Q: What surface of the target does this nanobody cover?

A: A patch of loops, with adjoining helices and strands, on 2-amino-4-hydroxy-6-hydroxymethyldihydropteridine diphosphokinase from Bacillota. Every structure and effect discussed here is computed, and none has been confirmed by experiment.

Q: The target sequence is: MTVCAYLALGSNLGDRAQNLRRAIQRLNEQPGIRVLRVSSVYETDPFGYVEQDAFLNMAIAVETEQSPDQLLETALSVERELGRVRTVRWGPRTIDIDLLLYGTSRVSQDNLMIPHPGLSERAFVLVPLRDVWEGGVLPEHNQTIDHYLSLLVEDHKGVREWGAINWEIESGPSES

The starting nanobody, which is the first working design, is: EVQLVESGGGLVQAGGSLRLSCVASGIIIGFYSMAWYRQPPGNERDWVATIKAGDIDYADSVKGRFTVSRDNAKNTLYLQMNSLEPEDTATYYCWDNWRQIWGQGTLVTVSS

Predicted complex (target, then binder):
Amino acid sequence: MTVCAYLALGSNLGDRAQNLRRAIQRLNEQPGIRVLRVSSVYETDPFGYVEQDAFLNMAIAVETEQSPDQLLETALSVERELGRVRTVRWGPRTIDIDLLLYGTSRVSQDNLMIPHPGLSERAFVLVPLRDVWEGGVLPEHNQTIDHYLSLLVEDHKGVREWGAINWEIESGPSES
Amino acid sequence: EVQLVESGGGLVQAGGSLRLSCVASGIIIGFYSMAWYRQPPGNERDWVATIKAGDIDYADSVKGRFTVSRDNAKNTLYLQMNSLEPEDTATYYCWDNWRQIWGQGTLVTVSS
């Protein structure tokens, strides 16, 4: 039995676009996962400490046979595989993969909550999600993505379209 | 309002132990990427450890000596620090990566 799940991807270290591309490719290669749609890539302003690059953020829709727990473990495994840049200041992760939605399911476990509790809190999540979302109202929320964005006007201003990623090639150009 | 409040810092002799707490209010911190950072006197903040779900990563300088844990019922993140060295002297900060919020910090001083 397959389910349409939605994932948020973010990167702020190294070749950010390549990190996103590789994450999509590795997810698509996993047993029982097929990437359906990918969003545009968006850039958000640096927050606070000035030694980090801006975040690149996107969302993807996947068809999966994996359970919510299995999908979480797969996401964490891809993060570990791709993400080891040891820096003293900012930590080892070059890619963040977060599970936003799993069909219409509600999950509440020690290490997993679906819909993601932060789903409607930030524009950098909602703007890319809107690109790949095909429904009207969000599960459990009974409101549209645009409704939530109308409540986040200042946060929305900080989210800029960066470009698109062609994830189906082995490597792309470096960021410029 | 949303706040992260660290506690448990203090003065300790080398070889000693401390447990730091970071209590969150106004938000649930379970499932979110949370981290500990430290700022030695006169230096910039350095990463110490990150927890995301059950996946935990440590800086090489603290592996085997420091342990991160999280109690979702108490909405609290912990840092257990063992075998402390003078180089561990710093203000320790809790960080919520999703909301990009720092705590106020708690000072740890390790005497030689």

Numbering runs sequentially along each chain, with no antibody scheme, and all mutations are in the binder. Would A53Y, in CDR2, leave it binding any differently from the working design?

A: No, essentially no differently, the prediction says. The small alanine rests against target N111, whereas tyrosine reaches target L72 and L76. An aromatic ring suits those helix leucines, but it seems to trade one contact for another. A53 stays.

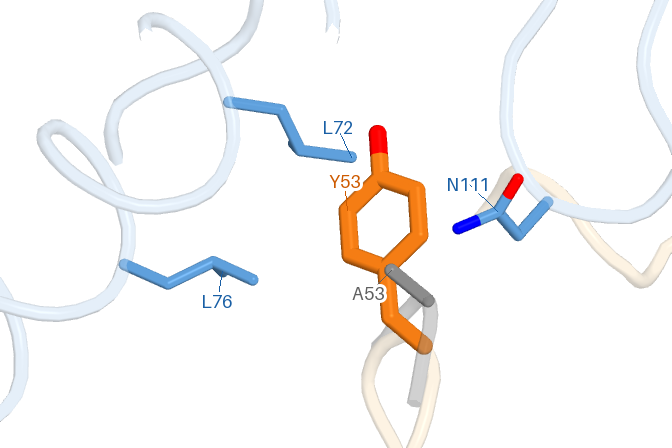
A53Y near target L72, L76 and N111, with the old side chain gray, the new one orange and target residues blue. Throughout, dashed lines are the polar contacts of just the one model drawn; some don't hold up in repeat predictions, and the text doesn't count them.

Q: Relative to the working design, would G54K be expected to raise or lower binding?

A: Neither; it would likely leave binding unchanged. This CDR2 glycine only grazes target N111, and lysine does the same, its positive charge finding no partner. The mutation is not kept.

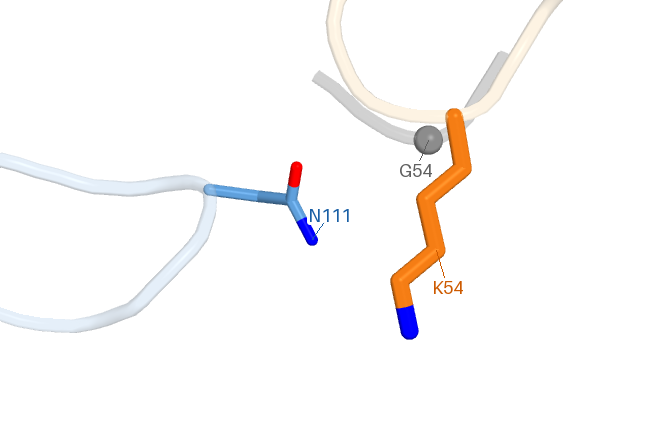
G54K beside target N111.

Q: What's the binding outcome of the opposite charge, G54D?

A: No meaningful shift is predicted. Aspartate also just brushes target N111. Elsewhere, binder F31 gains packing on target P117, while binder W47 loses a backbone hydrogen bond to target V88. Neither short acid nor lysine engages the target here, and glycine remains.

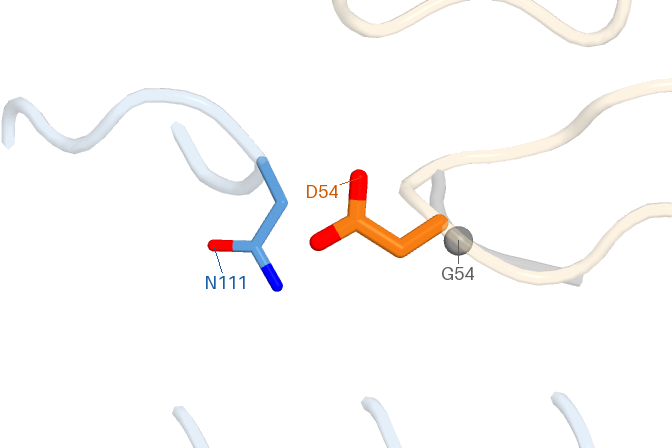
G54D beside target N111.

Q: Suppose N97H were introduced into CDR3. What would happen to binding?

A: Probably little change at all. Asparagine hardly reaches target D96, while histidine hydrogen-bonds to it and packs against both it and target F55. The added contacts bring no predicted benefit, so N97 is retained.

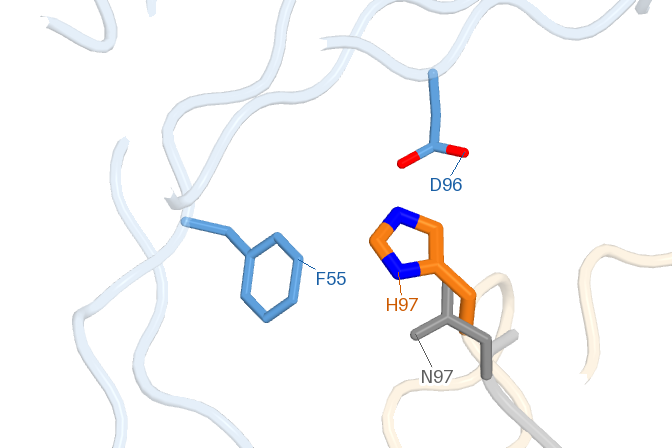
N97H with target F55 and D96.

Q: What verdict would you give F31W, K52G and D57M together?

A: Very unfavourable; predicted binding falls sharply. In CDR2, K52 forms salt bridges with target E79, D96 and D98, and glycine erases them all. Methionine at 57 still lies against target P92 but lacks the aspartate's bridges to target R84 and R93. In CDR1, tryptophan exchanges target L112 for P117. Binder D55 also loses its bridge to target R80. Lost charge pairing is the likely cause, though no single mutation can be blamed. All are discarded.

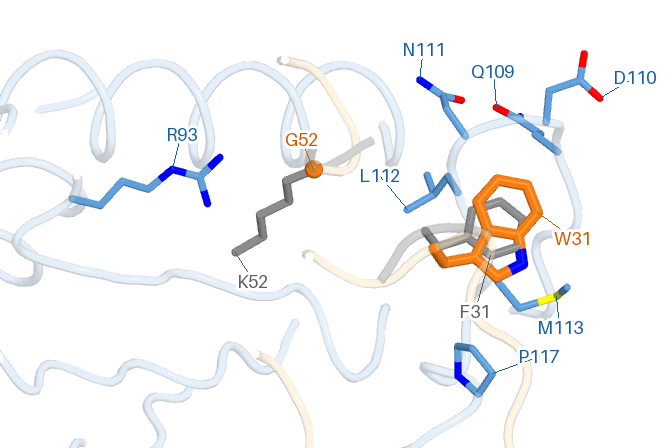
F31W and K52G with target R93, Q109 to M113 and P117.

Q: Would D57E alone make the binder hold the target any differently?

A: No, modelled binding is about the same. The longer glutamate keeps the packing on target P92 but gives up the salt bridges to target R84 and R93. That suggests these bridges matter little, at least while the position stays acidic. D57 stays.

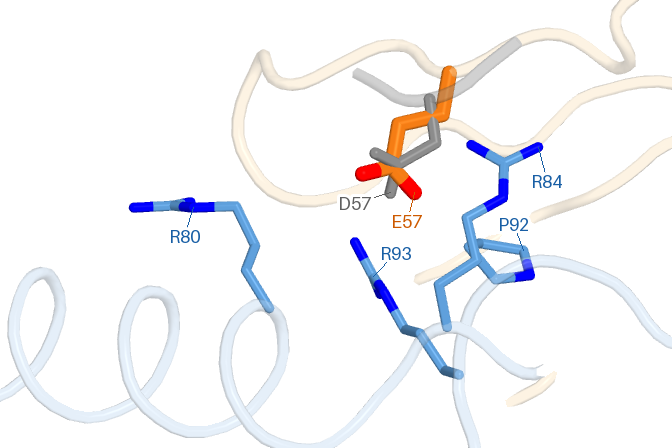
D57E with target R80, R84, P92 and R93.

Q: Would Y32F, K52I and A53T together be expected to raise or lower binding?

A: Lower it, most likely. Phenylalanine at 32, in CDR1, still sits against target H116 and P117, but has no hydroxyl to hydrogen-bond with the backbone of target G118. Isoleucine at 52 leaves the acidic cluster for target W90, and threonine at 53 loses target N111, only skimming D110. Hydrophobic packing apparently fails to replace the polar contacts, though the effects can't be separated. The set is dropped.

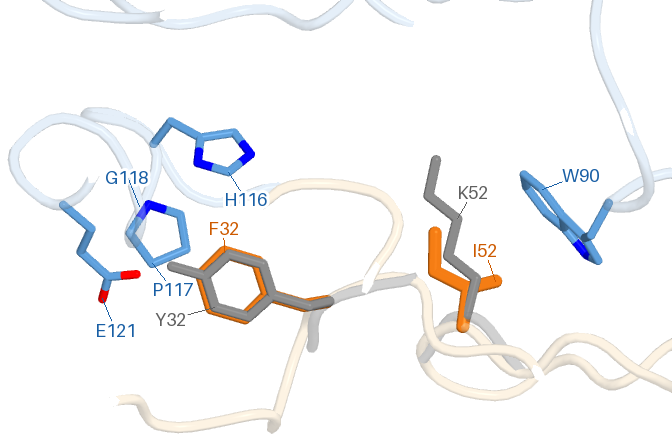
K52I and Y32F with target W90, H116, P117, G118 and E121, the old binder laid onto the new pose.

Q: What's the binding outcome of N97K?

A: A predicted improvement. Where asparagine scarcely meets target D96, lysine forms a salt bridge with it and packs against it and target F55. Histidine made similar packing without benefit, so the full positive charge plausibly makes the difference. Binder F31 and Y32 also gain packing on target P117 and G118, respectively, though binder W47 loses its backbone bond to target V88. N97K joins the working design.

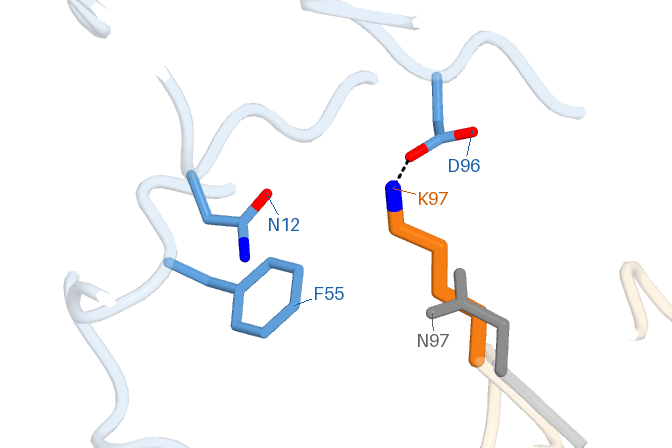
N97K with target N12, F55 and D96.

Q: Suppose S33E, K97N and Q100S were introduced. What would happen?

A: Probably little change in binding. Asparagine at 97 surrenders the bridge to target D96, and glutamate at 33, where serine had no steady contact, puts a like charge near that same aspartate. Serine at 100 packs on target F47 in place of glutamine's hydrogen bond to its backbone and packing on target F55. New contacts may compensate: binder I28 meets target M113, and binder F31 and R70 hydrogen-bond to target H116 and D110, respectively. The working design keeps K97.

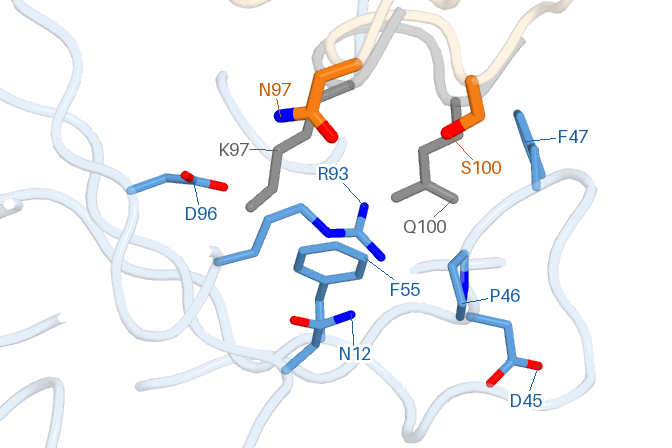
Q100S and K97N with target N12, D45, P46, F47, F55, R93 and D96.

Q: What verdict would you give K52D, D57Y and K97R?

A: Strongly unfavourable; computed binding drops a long way. Aspartate at 52 pairs with target R93, but abandons lysine's bridges and faces the like charge of target E79. Tyrosine at 57 trades target P92 and R93 for W90. Arginine at 97 bridges target D96 and D98, yet comes close to the positive R93. Reversing the charge at 52 is a likely contributor, although it is not isolated. None is carried forward.

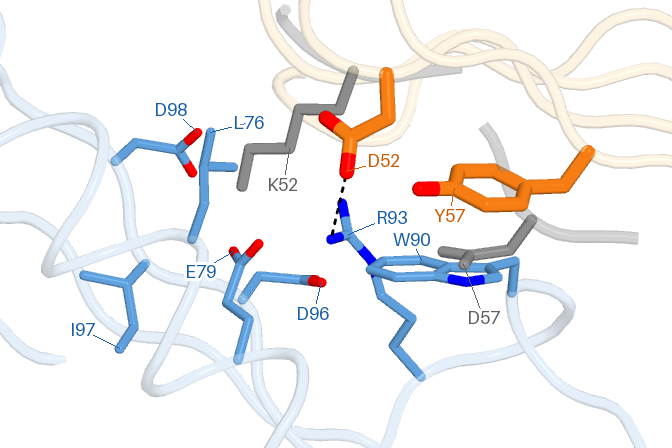
K52D and D57Y with target L76, E79, W90, R93, D96, I97 and D98.

Q: Would D55N, in CDR2, leave binding any different?

A: Yes, it is predicted to be weaker. Aspartate bridges target R80 and R93, with a backbone hydrogen bond to R93 as well. Asparagine loses these and only brushes target E73 and L76. The side chains are nearly the same size, so the negative charge is probably what counts. D55 stays.

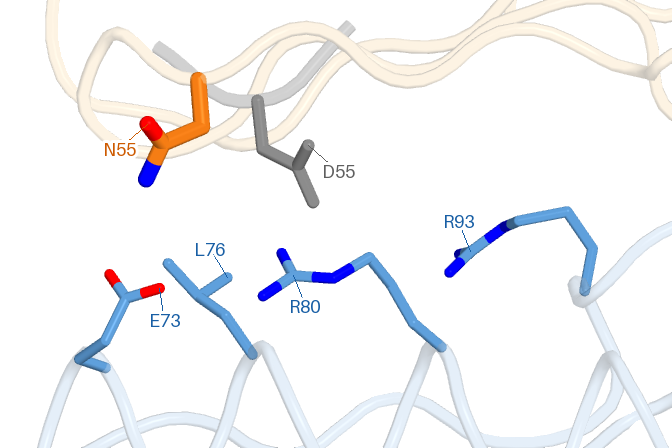
D55N with target E73, L76, R80 and R93.

Q: Relative to the working design, would R99H be expected to raise or lower binding?

A: Raise it, most likely. This CDR3 arginine has a salt bridge to target E121 and a backbone hydrogen bond to target R122. Histidine hydrogen-bonds to E121 instead, and neighbouring binder W98 takes over the backbone bond to R122. The contacts don't clearly explain the gain, but a compact, mostly neutral ring may sit more comfortably near that target arginine. R99H is kept.

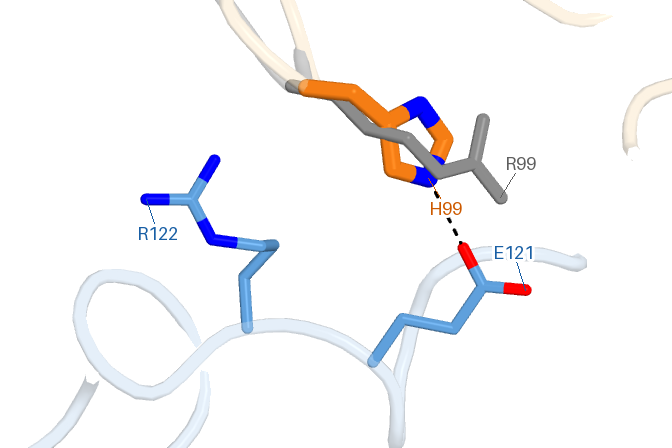
R99H with target E121 and R122.

Q: What's the binding outcome of F31Y?

A: A predicted reduction. Phenylalanine lies against target N111, L112, M113 and P117. Tyrosine loses N111, and its hydroxyl gains no hydrogen bond. Binder R70 also loses its bond to target N111, and binder W98 its bond to the target G118 backbone. In this setting the added hydroxyl seems to disturb the fit, so F31 stays.

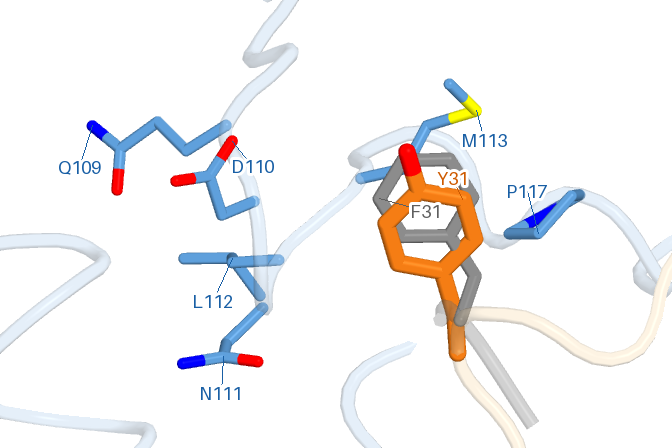
F31Y with target Q109 to M113 and P117.

Q: Suppose F31Y, G54R and W95A were introduced together. What would happen to binding?

A: It would likely improve. Here tyrosine keeps all of phenylalanine's packing and hydrogen-bonds to the backbone of target Q109. Arginine at 54 forms a salt bridge with target E73, which lysine did not manage. In CDR3, W95 only grazed target F55, whereas alanine packs on target F47, perhaps because removing bulk lets the surfaces settle. Binder K52 does lose its bridge to target D96. Since F31Y alone is unfavourable, the gain appears to depend on its companions, with no way to credit either separately. All three enter the working design.

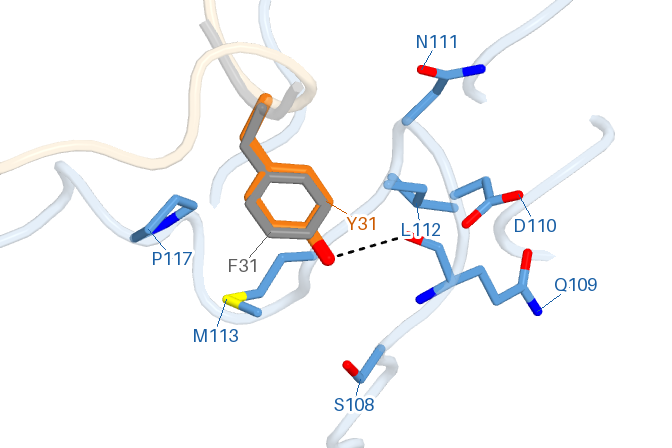
F31Y with target S108 to M113 and P117.

Q: What verdict would you give Y31K, Y58G and K97D?

A: Very unfavourable; predicted binding is far weaker, and the model cannot place the binder reliably, so the new contacts are unknown. The mutations remove the ring lying on target L112, M113 and P117, and put an acid where lysine paired with target D96. Y58 has no steady target contact, though glycine might loosen CDR2. Any of these could contribute, and none is kept.

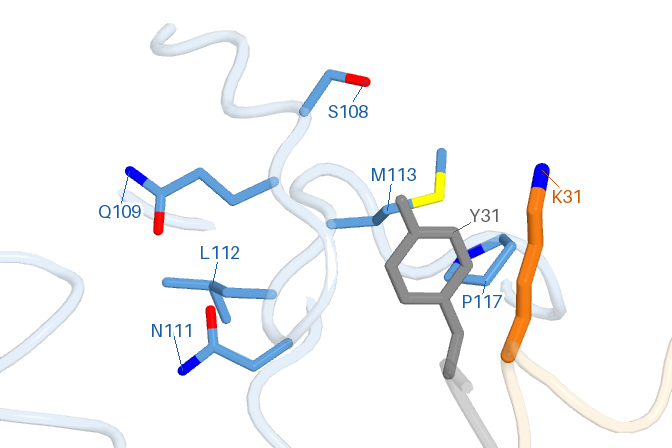
Y31K with target S108, Q109, N111, L112, M113 and P117.

Q: Would Y32H change how the binder holds the target?

A: Yes, it is predicted to bind much more weakly. Tyrosine packs along target H116, P117 and G118 and hydrogen-bonds to the G118 backbone. Histidine makes only glancing contact with H116 and P117. The smaller ring seems too short to supply either the packing or the bond. Y32 stays.

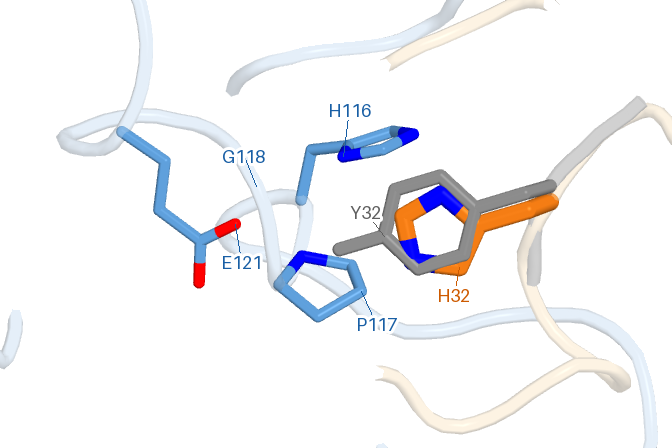
Y32H with target H116, P117, G118 and E121.

Q: Would A53S, D57E and I101P together be expected to raise or lower binding?

A: Lower it greatly, most likely. Serine at 53 loosens alanine's packing on target L76 and N111. Glutamate at 57 swaps a bridge to target R93 for one to R84 and packs on target P92. Proline at 101, like isoleucine, hardly meets target F47, but its rigid backbone may reshape CDR3: binder W98 loses its hydrogen bond to target G118, and binder Y32 its packing there. D57E alone was neutral in an earlier design, which casts suspicion on the other two. The set is not kept.

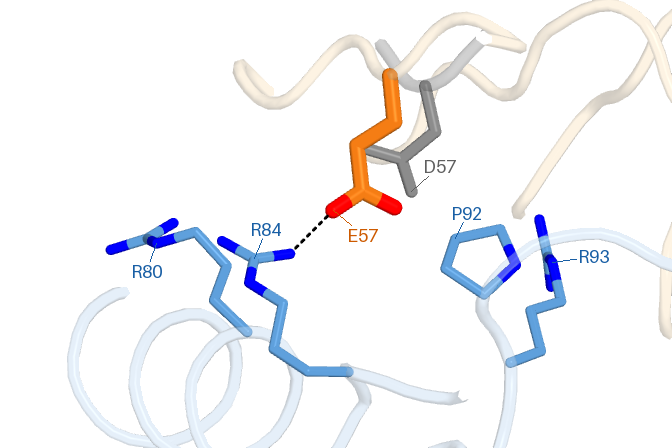
D57E with target R80, R84, P92 and R93.

Q: Which design comes out best overall?

A: The one carrying F31Y, G54R, W95A, N97K and R99H. It has a confidently modelled interface and is predicted to bind far better than the start.

Its sequence is: EVQLVESGGGLVQAGGSLRLSCVASGIIIGYYSMAWYRQPPGNERDWVATIKARDIDYADSVKGRFTVSRDNAKNTLYLQMNSLEPEDTATYYCADKWHQIWGQGTLVTVSS

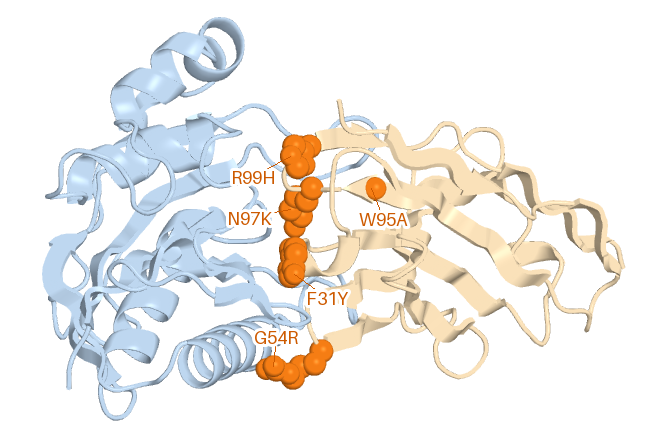
The final complex, with the target pale blue, the binder pale orange and side chains that differ from the start as orange spheres.

Q: What does this target want from a binder?

A: The predictions favour aromatic side chains along its loops: binder Y32 against target H116 to G118, and a ring at binder 31 against target N111 to M113, with tyrosine favoured there only alongside R54 and A95. Binder W98 near target F124 and V125, and framework W47 on target W90 to P92, also line the interface, though neither is varied.

They also favour matched charges: binder K52 at target E79 and D98, binder K97 at target D96, and binder D55 at target R80 and R93. Binder R54 adds a bridge to target E73. At binder 99, histidine is preferred to arginine, while 57 can tolerate either acid.

They disfavour shrinking Y32 to histidine or neutralising D55. From combined mutations, and so with less certainty, they also warn against removing the positive charge at 52, placing an acid at 97 or putting proline at 101.